# Editing a nanobody against an Anaerolineales STAS/SEC14 domain protein

The starting design was a 114-residue nanobody modelled against a STAS/SEC14 domain-containing protein from an Anaerolineales bacterium.

Target: MPYSINYDEVGIIRLVYQGRADLRDMKEVIAYGVALAIEKDCFRVLSDFRAMNLQLSVAELFSIPLNQISQSQELKVPYFKFRRAVVVPEAEFRNYKFVETVAVNRSHQLNIFLDMEDAMSWLLEK

Starting nanobody: QVQLQESGGGLVQAGGSLRLSCAASGSTSSIVAMGWYRQAPGKQREFVAISVRDRSSYAGSVKGRFTISRDNAKNTVYLQMNSLEPEDTAVYYCNVLTRDGAYWGQGTQVTVSA

Computed backbone of the complex, before any changes:
């Protein structure tokens, strides 16, 4: 499988994605992340996308935060429970920052990082 | 594109048992997780149990008394409810999470009398 999703003993869900990802792949990995969050009662999610080759149009890329919010509403889980840190390659940083803006405008706690230590520090803040 | 058919609810005395079933049909290859929620009158819908791949998890209030199981060949999830208490009285909802969204059953009433 091109991704792993694990509950980490420090109290986060760690998602690592490697290789090519289209919209179906992203929807699938997001859905499994939500399922694990419910399973573990843990809503702090670290997504490591540094090795991901994203195959999305601009429109598809911006639909991702809306999909995350819609899915939480459909499950009757308050979407504001989620706190998501995403670590991305430098070349993709600007594109992902637009994703962050869409999420924040809908009260979704999502931040984009270049540095794994910064992402973990932010994710674990109380 | 997923349809859910629930069964198994009813009236039972405290200490008794019930088994709920929920069969999924339609676009079932997209299913990521199947589970159960419940809603008592005047309360918010709350998590009961979830099955993800080969793992299961439970709300603390039902752990040890309820067991979720899954027959993947039939796309059916079960909730075995033992040692039922009046506080378990609620409408129980089957829930299925797919890549494209979540789906809910119509709900089945479980009533536990003292």
């Amino acid at each position: 499988m091109p991704y792993s999703i694990n509950y980490d003993e420090v109290g986060i869900i760690r998602l690592v994605y490697q290789g090519r990802a289209d919209l179906r792949d992203m929807k699938e990995v997001i859905a499994y992340g939500v399922a694990l969050a419910i399973e573990k009662d843990c809503f702090r999610v670290l997504s490591d996308f540094r090795a991901m080759n994203l195959q999305l149009s601009v429109a598809e890329l911006f639909s991702i935060p809306l999909n995350q919010i819609s899915q939480s509403q459909e499950l009757k889980v308050p979407y504001f429970k989620f706190r998501r840190a995403v670590v991305v390659p430098e070349a993709e940083f600007r594109n992902y920052k637009f994703v962050e803006t869409v999420a924040v405008n809908r009260s979704h706690q999502l931040n984009i990082f270049l540095d794994m230590e910064d992402a973990m520090s932010w994710l674990l803040e109380k | 594109q997923v349809q859910l058919q629930e069964s198994g609810g009813g009236l039972v005395q405290a200490g008794g048992s019930l088994r709920l079933s929920c069969a999924a049909s339609g676009s079932t290859s997209s299913i990521v997780a199947m589970g159960w929620y419940r809603q008592a009158p005047g309360k918010q819908r709350e998590f009961v149990a979830i099955s993800v791949r080969d793992r299961s998890s439970y709300a603390g209030s039902v752990k040890g008394r309820f067991t979720i199981s899954r027959d993947n060949a039939k796309n059916t999830v079960y909730l075995q409810m033992n040692s039922l208490e009046p506080e378990d009285t609620a409408v129980y909802y089957c829930n299925v999470l797919t890549r494209d969204g979540a789906y809910w059953g119509q709900g089945t009433q479980v009533t536990v009398s003292a």

Numbering runs sequentially along each chain, without an antibody scheme. All structures and outcomes were computed, and none was measured by experiment.

The nanobody sat across a largely helical surface. Its V32, I50, V52 and L97 covered the target's A31, Y32, A35 and I38. In CDR3, R99 and D100 formed salt bridges with the target's E28 and K27, while CDR2's R55 paired with the target's E39. The binder's A102 and W104 lay against the target's E74 and L75.

Each design was compared with the baseline, the best design up to that point.

## Design 1: D54R

The D54R variant was predicted to bind far more weakly than the baseline. The binder's D54, in CDR2, had no stable contact with the target, yet reversing its charge left no reliable pose. The contacts did not explain why, and the edit was dropped.

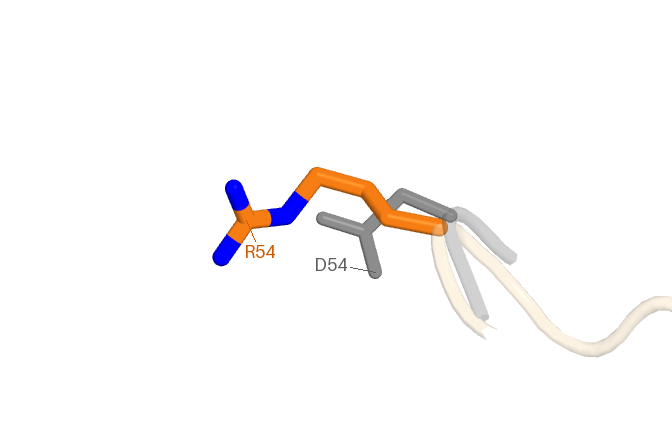
D54R, with no target residue near enough to draw; close-ups show old side chains in gray, new ones in orange and target residues in blue. The close-ups each come from a single predicted structure, whose polar contacts are dashed; a bond that most other predictions lack is treated as absent in the text.

## Design 2: V32I+I50G+N95S+L97I

For predicted binding, V32I+I50G+N95S+L97I was highly detrimental, and the complex could not be modelled with confidence. Glycine removed the CDR2 side chain that had covered the target's I38 and E39, a plausible cost. However, the binder's V32 and L97 also lined the interface, and N95 grazed it, so no single edit could be blamed.

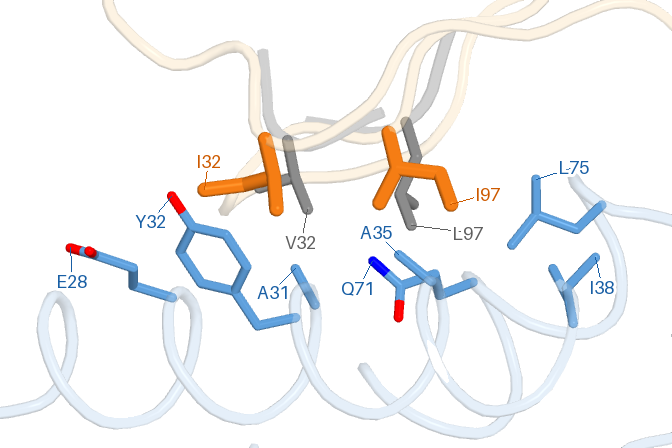
L97I and V32I near the target's A31, Y32, A35 and L75.

## Design 3: A33S

For A33S, the computed call was worse. Alanine and serine at this CDR1 position both only brushed the target's A35, but the binder's L97 lost the target's V34 and A35, and its A102 lost L75. The added hydroxyl may have disturbed the neighbouring nonpolar packing.

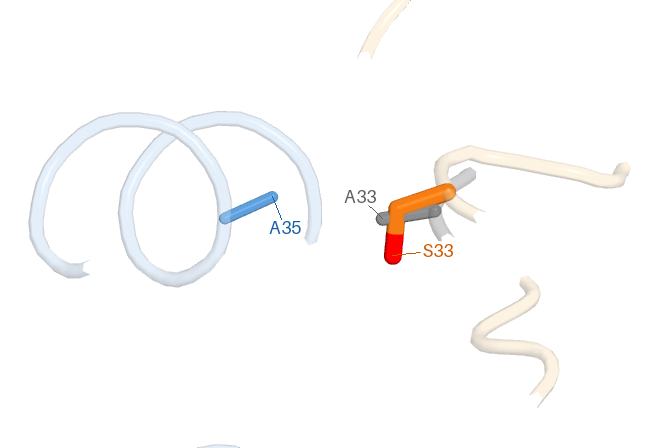
A33S beside the target's A35.

## Design 4: V52I+D54R+Y58T+L97I

The modelled complex suggested that V52I+D54R+Y58T+L97I greatly tightened binding. In CDR2, the larger I52 kept the target's Y32 and A35 and also reached E39. In CDR3, I97 retained only the target's A35 and L75 from leucine's wider footprint. Positions 54 and 58 had no lasting contacts before or after. Elsewhere, the binder's R53 gained a hydrogen bond to the target's Y32, and its R45 approached the like-charged K76.

No edit could be credited individually, though D54R, so costly alone, was evidently tolerated in this company. All four were carried into the new baseline.

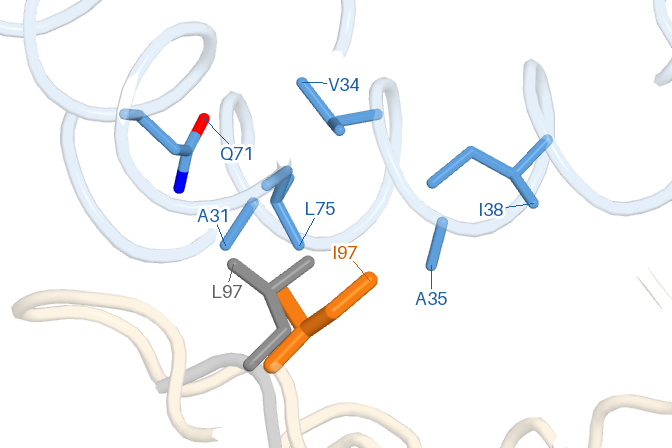
L97I among the target's A31, V34, A35, I38, Q71 and L75.

## Design 5: R99L

The R99L variant was expected to bind far more weakly than the baseline. Leucine lay against the target's R24, K27 and E28 just as arginine had, and even removed a positive charge near R24. This charged patch probably favoured a long polar side chain able to pair with E28, as R99 had in the starting design.

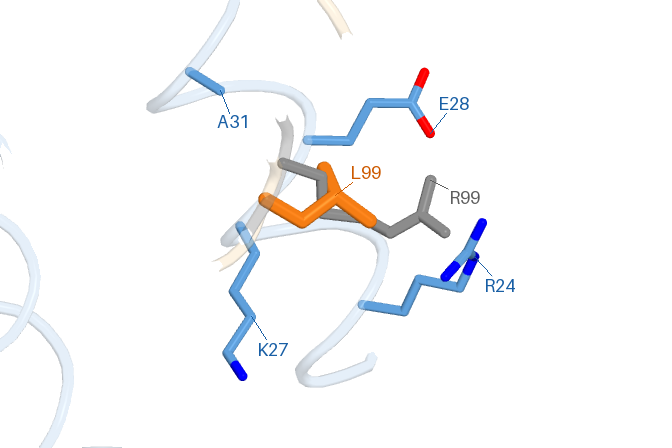
R99L facing the target's R24, K27 and E28.

## Design 6: A102V

For modelled binding, A102V was neutral. Valine kept this CDR3 position's backbone hydrogen bond to the target's E74 and its packing on E74 and L75. The extra bulk found no new partner, and the binder's R53 lost its hydrogen bond to the target's Y32. Alanine stayed.

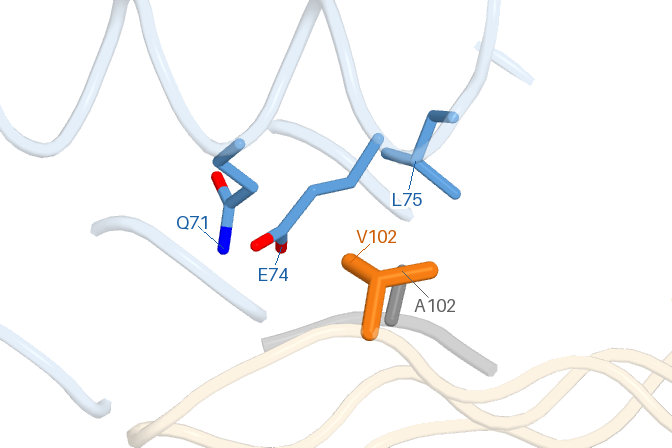
A102V near the target's Q71, E74 and L75.

## Design 7: A102F

For A102F, the prediction was no real difference. The pose shifted, setting the ring against the target's V34, I38, I69 and L75, with a backbone hydrogen bond to Q68 replacing the one to E74. The binder's I97 lost the target's L75, so gains and losses may have cancelled. The edit was not kept.

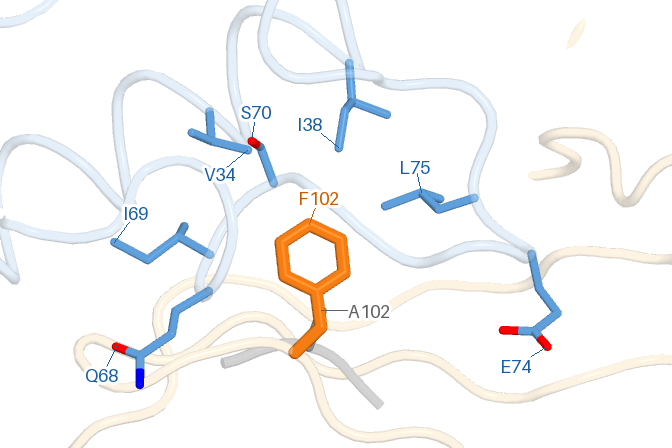
A102F with the target's V34, I38, Q68, I69, E74 and L75.

## Design 8: V32M

The model suggested that V32M loosened binding. Methionine in CDR1 kept the target's A31 and Y32 and extended to E28, while the binder's I97 gained A31. The added contacts did not account for the decline, although a flexible, nonpolar chain may have been a poor neighbour for the acidic E28.

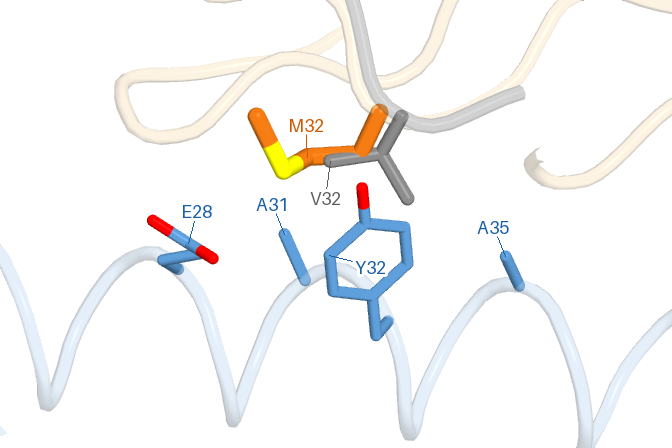
V32M near the target's E28, A31, Y32 and A35.

## Design 9: V32I+S56G+S57I+T98V

The V32I+S56G+S57I+T98V variant was predicted to bind much more weakly, with no dependable pose. The edits enlarged the side chain against the target's A31 and Y32, and removed hydroxyls near its E39 and Q71. Lost polarity or altered loop shape could have mattered, but the causes could not be separated.

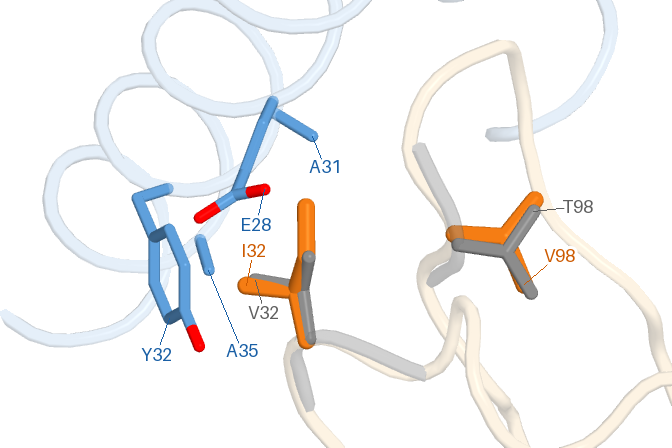
V32I and T98V, laid onto the earlier pose, near the target's E28, A31, Y32 and A35.

## Design 10: T98G

For predicted binding, T98G was neutral. Threonine in CDR3 had only skimmed the target's A31 and Q71, and glycine made a backbone hydrogen bond to Q71. The side chain thus appeared dispensable, but removing it brought no advantage, and T98 remained.

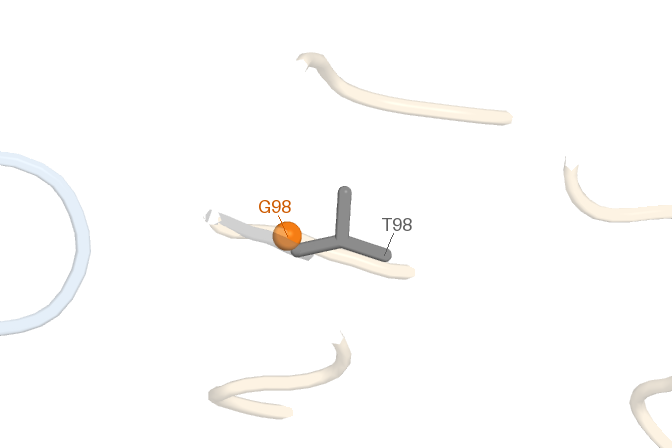
T98G, with no target residue near enough to draw.

## Design 11: S57T

For S57T, the computed call was about even. Threonine preserved this CDR2 position's packing on the target's E39 and added a hydrogen bond to it. Such a bond may gain little when it merely replaces one to water. The baseline kept serine.

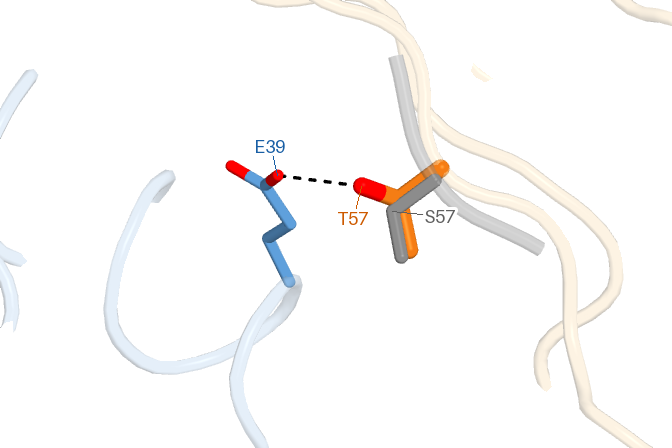
S57T beside the target's E39.

## Design 12: V32I+R53I+N95L+R99Y

The modelled complex suggested that V32I+R53I+N95L+R99Y greatly loosened binding. The binder's I32 kept valine's contacts, and L95 settled against the target's L75. However, I53 could not hydrogen-bond to the target's Y32, and Y99 met K27 and E28 without a positive charge. Losing R99 was a likely contributor, given R99L, though it was not isolated here.

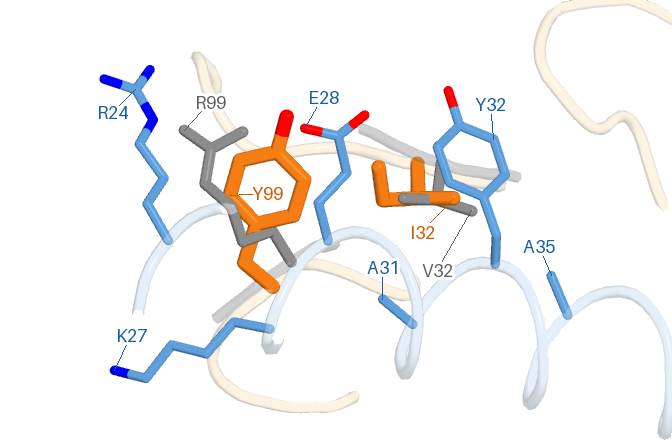
R99Y and V32I near the target's R24, K27, E28, A31 and Y32.

## Design 13: R55L

The R55L variant was expected to bind more strongly than the baseline. It gave up CDR2's salt bridge with the target's E39 for a light touch on I5 and L36. Around it, the binder's I52 gained the target's L36, and R54 came to rest on M1 and Y32, while R53 lost its hydrogen bond and packing with Y32. This rearrangement probably outweighed the lost ion pair. R55L joined the baseline.

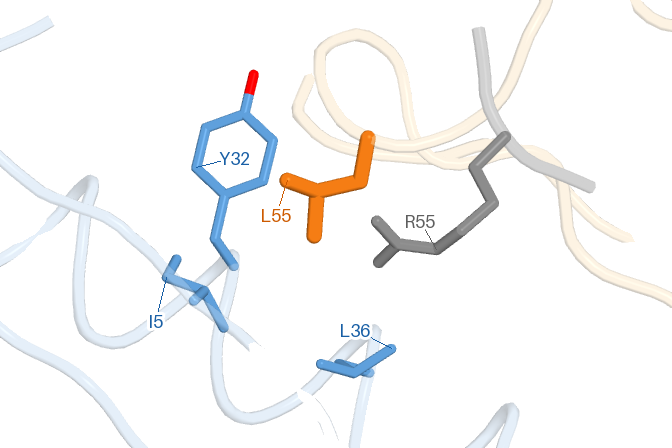
R55L, with the old binder laid onto the new pose, near the target's I5, Y32 and L36.

## Design 14: R53T

For modelled binding, R53T was neutral. Arginine at this CDR2 position now only grazed the target's Y32, and the smaller threonine formed a hydrogen bond with it. The positive charge seemed unnecessary, but the new bond yielded no net gain, so R53 stayed.

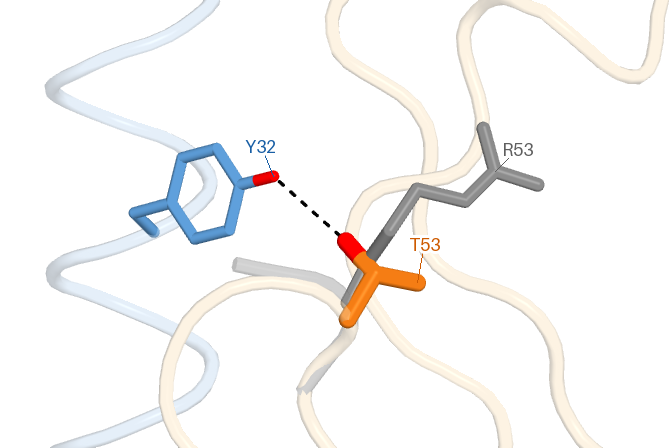
R53T beside the target's Y32.

## Design 15: I52G+R53S+I97V+D100E

For I52G+R53S+I97V+D100E, the prediction was far worse, and no convincing pose emerged. Glycine stripped away the side chain spanning the target's Y32, A35, L36 and E39. The other edits shortened the binder's residues 53 and 97 and lengthened the acid paired with the target's K27. Lost central packing was a plausible but unproven cause.

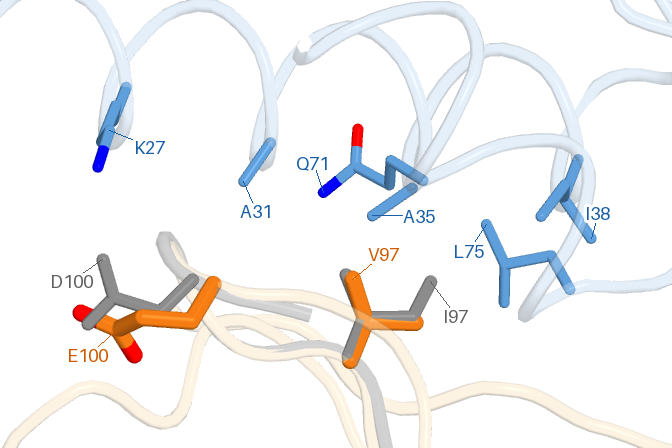
I97V and D100E, laid onto the earlier pose, near the target's K27, A35 and L75.

## Design 16: R53H

The model suggested that R53H loosened binding. Like arginine, histidine made only marginal contact with the target's Y32, so the contacts offered no explanation. Its rigid ring may have fitted the loop less well than arginine or threonine.

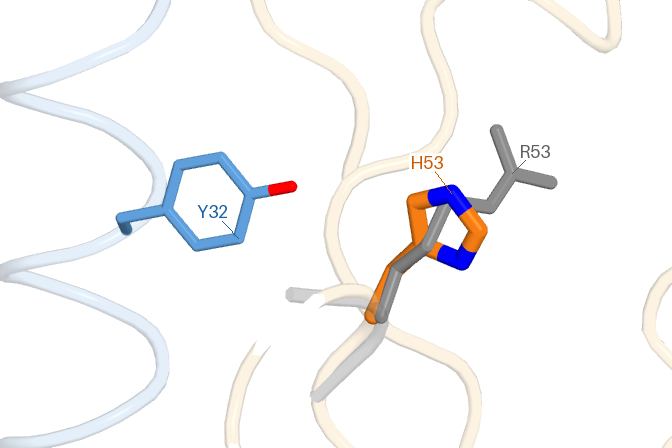
R53H beside the target's Y32.

## What this target wants from a binder

The best design overall was design 13, carrying V52I+D54R+R55L+Y58T+L97I. Its interface was modelled with confidence, and its predicted binding was far better than the start's.

Final nanobody: QVQLQESGGGLVQAGGSLRLSCAASGSTSSIVAMGWYRQAPGKQREFVAISIRRLSSTAGSVKGRFTISRDNAKNTVYLQMNSLEPEDTAVYYCNVITRDGAYWGQGTQVTVSA

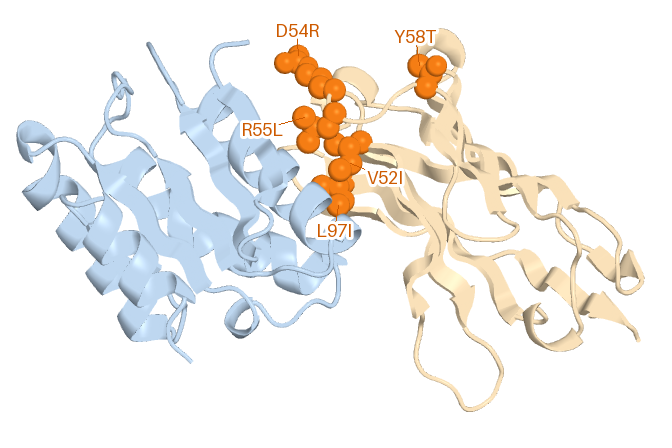
The final complex, with the target in pale blue, the binder in pale orange and the changed side chains as orange spheres.

The predictions favoured a nonpolar centre, with the binder's V32, F47, I50, I52 and I97 covering the target's A31, Y32, A35, L36, I38 and L75. Leucine was preferred to arginine at binder position 55, near the target's I5 and L36.

Beside this centre, the models favoured complementary charges. The binder's R99 and, in the final design, R54 paired with the target's E28, while D100 paired with K27. Hydrogen bonds involving the backbone tied binder positions 98, 102 and 104 to the target's Q71 and E74. Positions 57, 98 and 102 tolerated some substitutions without gain.

The predictions argued against leucine at binder position 99, methionine at 32, serine at 33, histidine at 53 and D54R on its own. Glycine at 50 or 52 also looked risky, though it was tried only in combinations. An extra contact or hydrogen bond did not by itself improve predicted binding.